# Designing a minibinder for a Streptomyces ECF sigma factor

The target is the RNA polymerase sigma-24 subunit, ECF subfamily, from Streptomyces.

Target sequence: MQSLMYEQRFAELYRDHRGAIEAYAARRAHPDRVADVVADVFLTAWRRMEDLGDADELPWLYGVARRTLANDRRSQRRQVSLTELLAAQPATFDSSEHADSAIAMADLVKAFGRLKEEDQEILRLAIWENLSASDQATVLRCSTAAARVRLFRARKRLKKILHGFDSSYGASARVKEQSHA

Starting binder sequence: MDFKITEETYKKAEKVAKEKGYELLYNFLRFVYVVTDNPETLDKAAQIALGGVKLGESDFEIIDEIYKILKKS

Predicted complex (target, then binder):
Amino acid sequence: MQSLMYEQRFAELYRDHRGAIEAYAARRAHPDRVADVVADVFLTAWRRMEDLGDADELPWLYGVARRTLANDRRSQRRQVSLTELLAAQPATFDSSEHADSAIAMADLVKAFGRLKEEDQEILRLAIWENLSASDQATVLRCSTAAARVRLFRARKRLKKILHGFDSSYGASARVKEQSHA
Amino acid sequence: MDFKITEETYKKAEKVAKEKGYELLYNFLRFVYVVTDNPETLDKAAQIALGGVKLGESDFEIIDEIYKILKKS
């Protein structure tokens, strides 16, 4: 009975969250490593599911995933393509068909890549893992207040970089606009 | 512009994008929501998303339109 309930809970955990964990890994790891990282996350979850208790499953799994990636140097990379950054599922995207139409979005990818890893991570957690400040704090093992401050600063740094790309062109357009009033 | 009304419009756009399988647009709207401080920009992004999905535009077409607005703000 206890073993059957454990297996049933794990099967539900996997079914409910495998897609989210795969997307988490795809945004952070080399594409060749994503499947293995996901497998390692759920192997760890199987072994440690009693530690979950009644806690929120997905933030807990993201914490496992973050630690798994930190220990897997083979999965780490410095840049992620636009479609990997935005995509929830790697298999749902054909990069050859959409590369040209997303050229205007290249600035976002470049700006994101200029941020320190800590700023990239808090932004990814907030934006694409869609975590509240308290859940971000759980994943990062910091206070909720610290998570809020880090996100605020990361947002400001990203916006500054994005506006820097626009400075020569945006200044021309902005001067013609009544934005100086 | 009432921020609560803008939030409701944005949440509708987010939900429609997810329901219609516009995964790239869905994730990009999350970026807009977190990054912009300007309710008018958020509202415009939401309206562009809703309109584009209704017209059957691709994720990339809709994202390009929204990104132009985001860069101006």
């Amino acid at each position: 009975m206890q073993s059957l309930m454990y297996e049933q809970r794990f099967a539900e955990l996997y079914r409910d969250h495998r897609g989210a964990i795969e997307a988490y890994a795809a945004r952070r790891a080399h594409p060749d490593r994503v499947a293995d990282v996901v497998a390692d996350v759920f192997l760890t979850a199987w072994r440690r599911m009693e530690d979950l208790g009644d806690a929120d499953e997905l933030p807990w799994l993201y914490g496992v995933a973050r630690r798994t990636l930190a220990n897997d140097r083979r999965s780490q990379r410095r840049q992620v393509s636009l479609t990997e950054l935005l995509a929830a599922q790697p298999a749902t995207f054909d990069s050859s068909e959409h590369a040209d139409s997303a050229i205007a979005m290249a600035d976002l990818v470049k700006a994101f890549g200029r941020l320190k890893e800590e700023d990239q991570e808090i932004l990814r957690l907030a934006i694409w893992e869609n975590l509240s400040a308290s859940d971000q704090a759980t994943v990062l093992r910091c206070s909720t207040a610290a998570a809020r401050v880090r996100l605020f600063r990361a947002r400001k740094r990203l916006k500054k970089i994005l506006h820097g790309f626009d400075s020569s062109y945006g200044a021309s357009a902005r001067v013609k606009e009544q934005s100086h009033a | 512009m009432d921020f609560k009304i803008t939030e409701e419009t944005y949440k509708k756009a987010e939900k429609v994008a997810k329901e219609k399988g516009y995964e790239l647009l869905y994730n990009f709207l999350r970026f807009v929501y977190v990054v912009t401080d300007n309710p008018e920009t958020l509202d415009k992004a939401a309206q562009i998303a809703l309109g584009g999905v209704k017209l059957g535009e691709s994720d990339f077409e809709i994202i390009d339109e929204i990104y132009k607005i985001l860069k101006k703000s």

All structures and binding changes here are computed predictions, not measurements.

## Helix 2 and its surroundings

The first design is E23D+R30Q+F31L. Binder Glu23 grazes target Leu86, Arg30 hydrogen-bonds to target Asn130 and the backbone of Ala126 and Ile127, and Phe31 nestles among target Leu108, Ile127, Trp128 and Leu158. Predicted binding moves sharply downward from the parent, the best design so far. No reliable pose emerges. Glutamine lacks arginine's reach and charge, so lost hydrogen bonds are a plausible cause, but the three mutations cannot be separated.

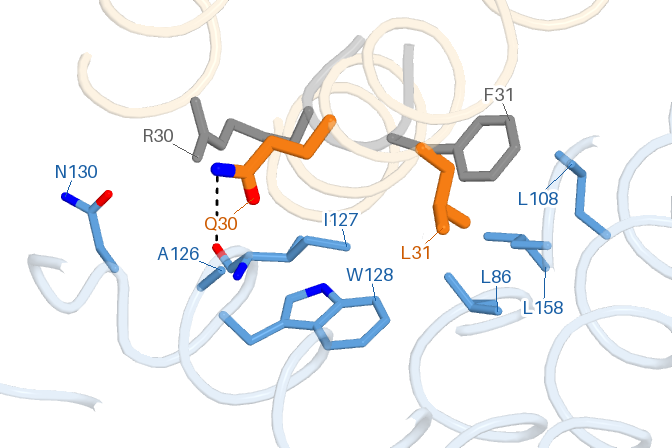
F31L and R30Q near target Leu108, Ile127, Trp128 and Asn130, with old side chains in gray, new ones in orange and target residues in blue. Throughout, dashed lines are the polar contacts of just the one model drawn; the discussion ignores those that don't recur across predictions.

Y26A removes a binder ring that has no consistent target contact. The predicted effect on binding is unfavorable. Ala26 makes no contact either. Binder Tyr67 gains a hydrogen bond to target Asp107, but Asn27 loses its backbone bond to target Trp128 and Ile63 leaves target Met105. The tyrosine may help position the interface indirectly.

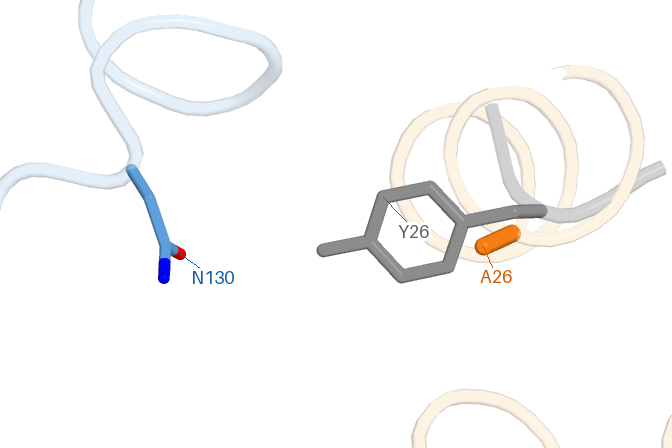
Y26A, shown with target Asn130.

R30Q+V34L+F60Y changes the binder's hydrogen-bonding Arg30 and two hydrophobic residues. Val34 rests against target Ala126, Ile127 and Arg155, with a backbone bond to Arg155, while Phe60 meets target Phe93, His98 and Ser101. Calculations indicate that this set strongly disfavors complex formation, leaving no dependable pose. R30Q is common to both triple mutants, which casts suspicion on it without isolating it.

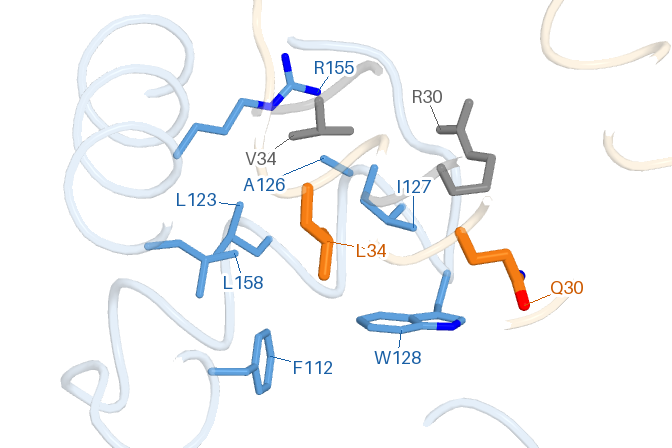
V34L and R30Q beside target Ala126, Ile127, Trp128 and Arg155.

V34I adds one carbon to the binder valine facing target Ala126, Ile127 and Arg155. Relative to the parent, predicted binding deteriorates. Ile34 keeps the same partners, but neighboring Val35 loses its backbone hydrogen bond to target Arg155. The extra bulk may nudge the end of the helix out of place.

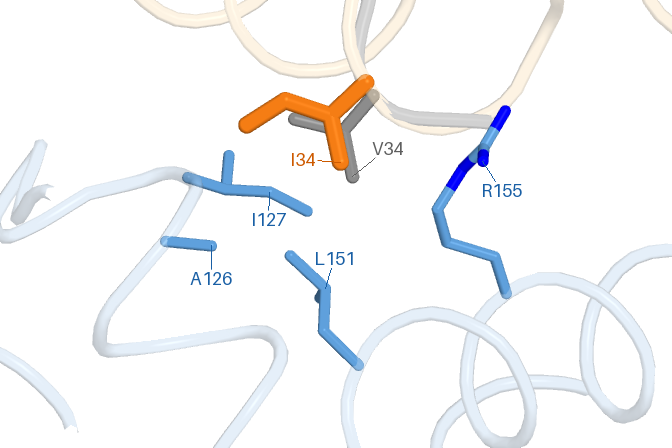
V34I with target Ala126, Ile127, Leu151 and Arg155.

V34M puts a longer, flexible side chain against the same three target residues. Per the model, it probably impairs recognition severely. Met34 also reaches target Leu151 and binder Val35 picks up target Leu158, yet the Val35 bond to Arg155 is again missing. Added contacts need not help: this site seems to have little room to spare.

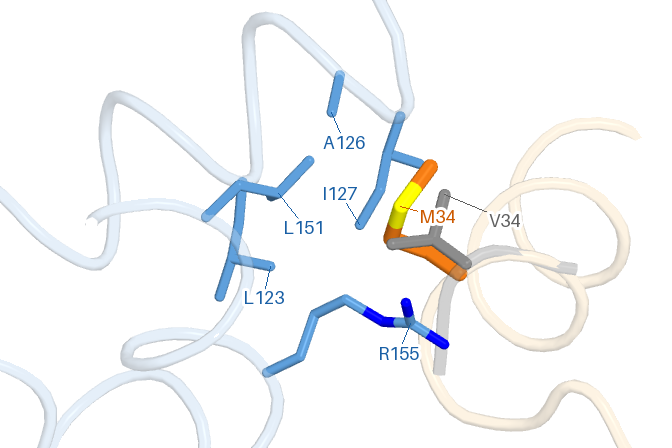
V34M among target Leu123, Ala126, Ile127, Leu151 and Arg155.

## Helix 4 and the loop after helix 2

D64E lengthens a binder acid that only brushes target Ser101 and Ala104. The variant is predicted to bind less tightly than the parent. Glu64 settles against Ala104, but three binder contacts disappear: Arg30 with target Asn130, Val35 with target Arg155, and Tyr67 with target Asp107. These scattered losses suggest a shift in how the whole binder sits.

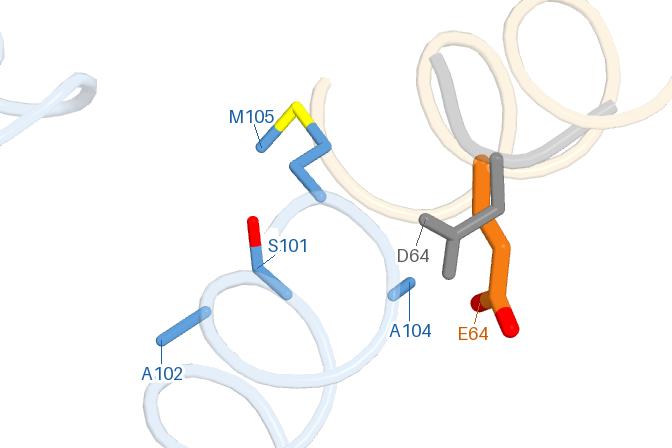
D64E near target Ser101, Ala102, Ala104 and Met105.

F60N+L70F replaces binder Phe60, which leans on target Phe93, His98 and Ser101, and Leu70, which has no regular partner. Modelled binding moves upward, and this design becomes the parent. Asn60 hydrogen-bonds to the backbone of target Asp100 and lies against Ser101 and Ala102, while Phe70 lightly touches target Lys159 and Leu162. Binder Tyr67 gains a hydrogen bond to target Asp107, and Phe31 loses target Trp128. A small amide may suit the exposed backbone of the target loop better than a ring does, though Phe70 could also account for the gain.

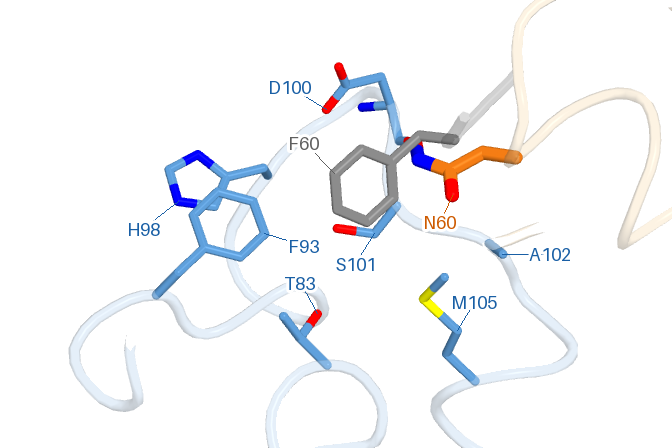
F60N beside target Phe93, His98, Asp100, Ser101 and Ala102.

D37E extends the binder loop residue that forms salt bridges with target Arg155 and Lys159. The predicted effect on binding is essentially nil, so Asp37 stays. Glu37 pairs with Arg155 alone, while binder Phe70 and Ser73 take up hydrogen bonds to Lys159, and Tyr67 meets target Leu108. The new interactions may offset the lost bridge.

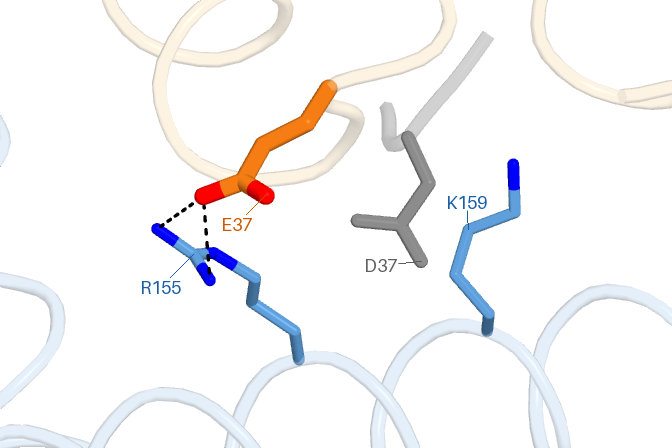
D37E with target Arg155 and Lys159.

## Across both helices

L24Q+V34K+N60E alters three binder sites. In this parent, Leu24 touches target Met105, Val34 sits against target Ala126 and Ile127, and Asn60 bonds to the backbone of target Asp100. Calculations indicate that the combination strongly disfavors the complex, and no trustworthy pose is found. Lysine at a snug hydrophobic site is a likely burden, although a polar residue at 24 or an acid near target Asp100 could contribute.

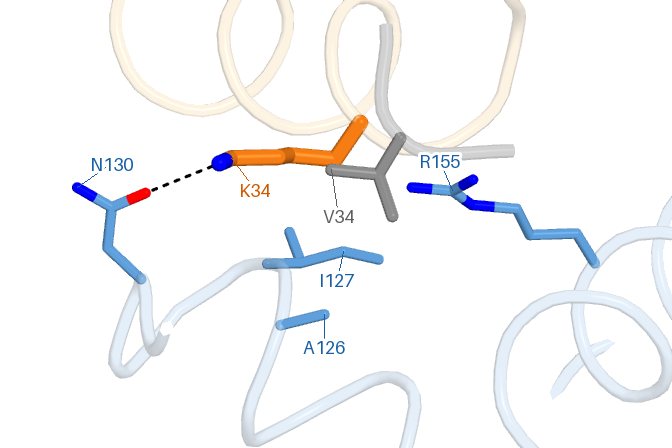
V34K near target Ala126, Ile127, Asn130 and Arg155.

N27S+V34I pairs another change at binder Val34, still beside target Ala126 and Ile127, with the shortening of Asn27, which contacts and hydrogen-bonds to target Leu86 and Trp128. Predicted binding persists about unchanged, and neither mutation is kept. Ser27 only skims target Gln89, Ile127 and Trp128, while Ile34 retains valine's contacts. Isoleucine's earlier cost evidently depends on context or is offset here, and the hydrogen bonds of Asn27 appear dispensable.

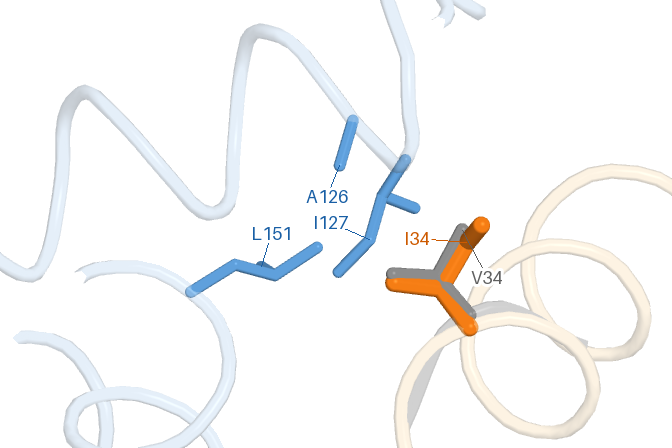
V34I beside target Ala126, Ile127 and Leu151.

F28S+R30S+V34F reworks the binding face of helix 2. Binder Phe28 covers target Ala104 and Leu108, Arg30 bonds to the backbone of target Ile127 and Trp128, and Val34 abuts target Ala126 and Ile127. Per the model, recognition is probably much impaired, with no credible pose. Lost hydrophobic surface, lost hydrogen bonds and crowding at position 34 are all possible causes.

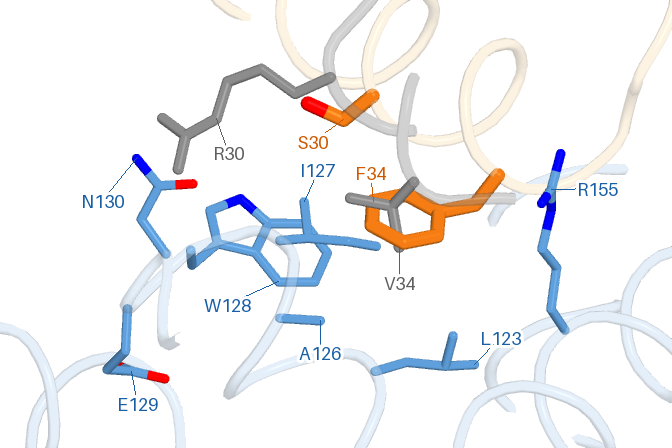
V34F and R30S near target Ala126, Ile127, Trp128, Asn130 and Arg155.

D64E returns, now alongside Asn60 and Phe70. Here binder Asp64 touches target Ala102 and hydrogen-bonds to the backbone of Ile103 and Ala104. The variant is predicted to bind more tightly than the parent and replaces it. Glu64 lies against Ala104 without those bonds, and binder Phe28 regains target Met105. The contacts do not readily explain the gain. Since the same mutation was unfavorable before, its value seems to depend on the surrounding residues, perhaps nearby Asn60.

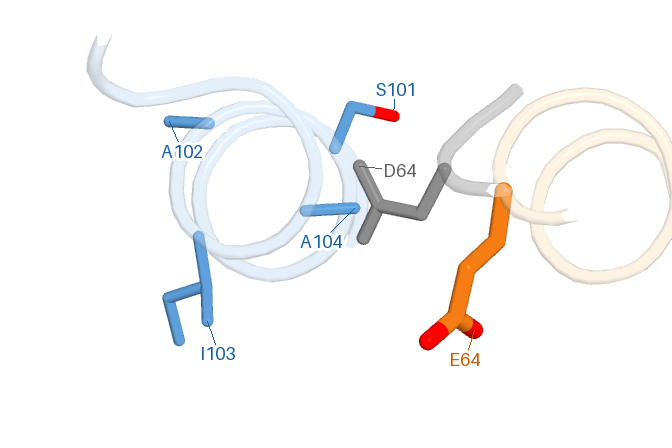
D64E with target Ser101, Ala102, Ile103 and Ala104.

N27W+V34L+N60Q enlarges three binder residues. Asn27 currently bonds to the backbone of target Leu86, Val34 meets target Ala126 and Ile127, and Asn60 bonds to target Ser101. Modelled binding moves steeply downward. Trp27 spreads over target Leu86, Ile127 and Trp128, and Leu34 extends to target Leu123, Leu151 and Arg155. However, the hydrogen bonds at 27 and 60 vanish, and binder Phe28 leaves target Met105. The larger side chains may be prying the surfaces apart, though no single one can be blamed.

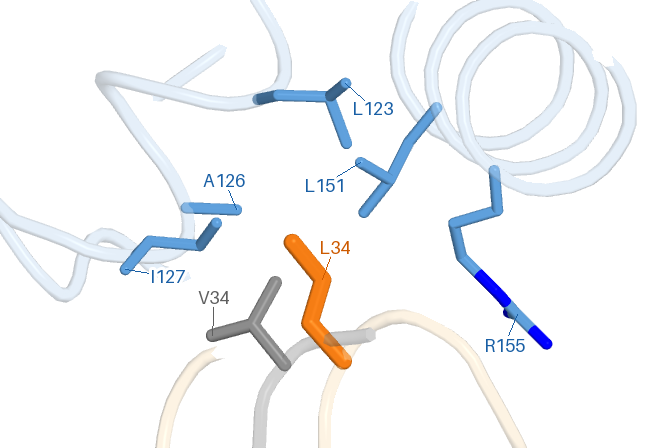
V34L among target Leu123, Ala126, Ile127, Leu151 and Arg155.

## The hydrophobic patch and the interface rim

F31Y adds a hydroxyl to the binder ring surrounded by target Leu82, Leu108, Ile127 and Leu158. The predicted effect on binding is strongly unfavorable. Tyr31 keeps all these partners but Leu82, while binder Arg30 loses its side contact with target Ile127 and Asn60 its bond to target Ser101. Burying a hydroxyl without a hydrogen-bond partner is costly, which probably matters in such an oily site.

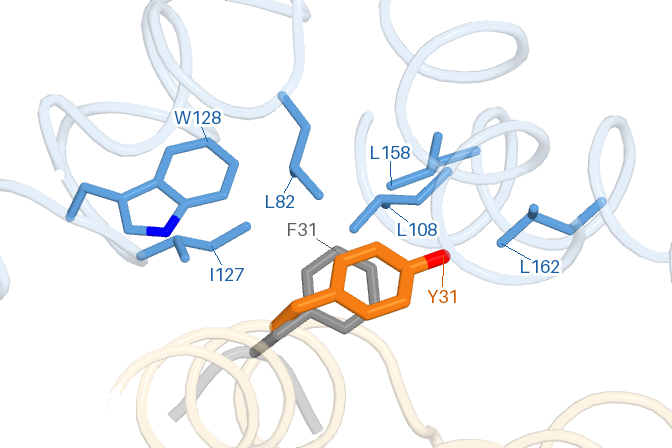
F31Y with target Leu82, Leu108, Ile127, Trp128 and Leu158.

F31V+K68R+S73E shrinks that same ring and changes binder Lys68 and Ser73, neither of which has a lasting target contact. Calculations indicate that the set favors complex formation, and it becomes the parent. Val31 fits against target Leu108, Ile127 and Trp128. Arg68 remains free, and Glu73 grazes target Lys159 and His163. Binder Asn27 gains a hydrogen bond to target Trp128 and Thr36 a backbone bond to target Arg155, while Leu24 leaves target Leu86. Valine may let the helix seat better, and Glu73 may complement nearby positive charge, but the credit is shared.

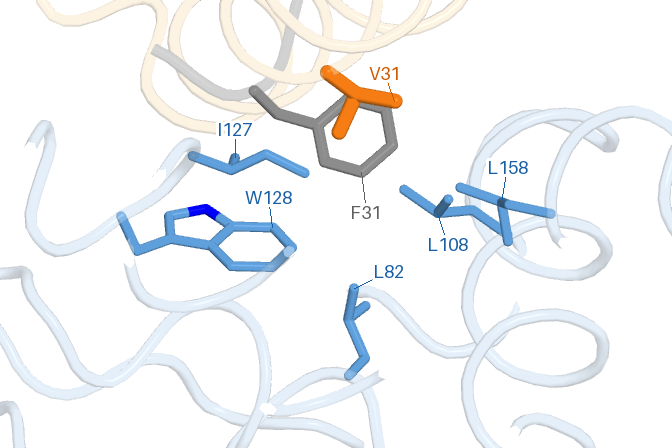
F31V with target Leu82, Leu108, Ile127, Trp128 and Leu158.

L24A+N27R+N60E changes binder Leu24, now against target His98; Asn27, which touches target Leu86 and bonds to Trp128; and Asn60, which bonds to the backbone of target Ala102. Predicted binding deteriorates, and the parent is retained. Ala24 barely reaches target Gln89, Arg27 shifts to target Ala88, and Glu60 keeps only target Ser101. Binder Glu73 gains a salt bridge to target Lys159, apparently too little to repay the lost hydrogen bonds and hydrophobic contact.

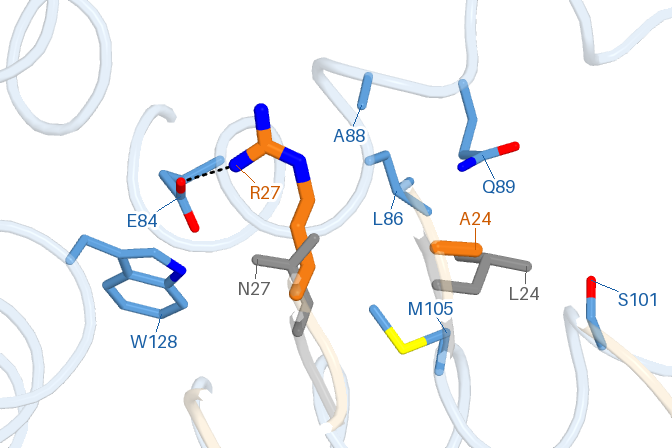
N27R and L24A near target Leu86, Ala88, Gln89 and Trp128.

## The resulting complex

The best design carries F31V+F60N+D64E+K68R+L70F+S73E. It is predicted to bind far better than the starting binder, with a confidently modelled interface.

Final binder sequence: MDFKITEETYKKAEKVAKEKGYELLYNFLRVVYVVTDNPETLDKAAQIALGGVKLGESDNEIIEEIYRIFKKE

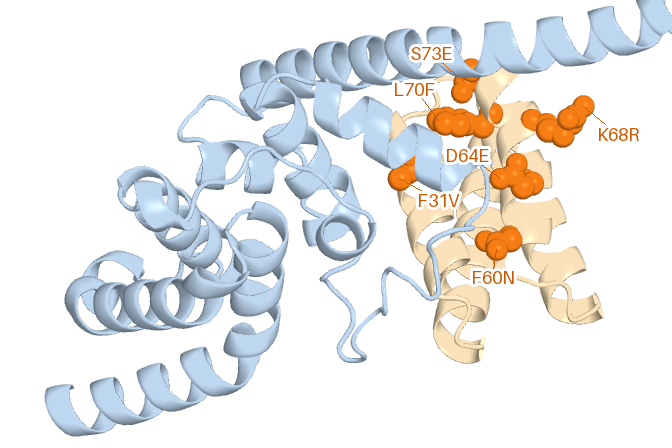
The whole final complex, with the target in pale blue, the binder in pale orange and side chains that differ from the start as orange spheres.

## What this target wants

On binder helix 2, the predictions favor hydrophobic residues at 28 and 31, facing target Ala104, Met105, Leu108, Ile127 and Trp128. Valine or phenylalanine can serve at 31, whereas tyrosine is best avoided. Position 34 favors compact valine: isoleucine is neutral at best, and every design with leucine, methionine, lysine or phenylalanine there fares far worse. Arg30, bonded to target Asn130 and the backbone around Ile127, looks worth keeping, though it was never changed alone. So does Tyr26, despite its lack of direct contact.

At the end of that helix, the modelled interface relies on backbone bonds from binder residues 34 to 36 to target Arg155, with an acid at 37 facing Arg155 and Lys159.

On helix 4, the predictions favor Asn60 beside the target loop around Ser101, introduced together with Phe70, and favor Glu64 only once that pair is present. Binder Ile63 covers target Ala102 and Met105, Tyr67 bonds to target Asp107, and Lys71 pairs with target Asp166. Overall, the predictions favor a close fit with intact backbone hydrogen bonds over larger side chains that simply touch more of the target.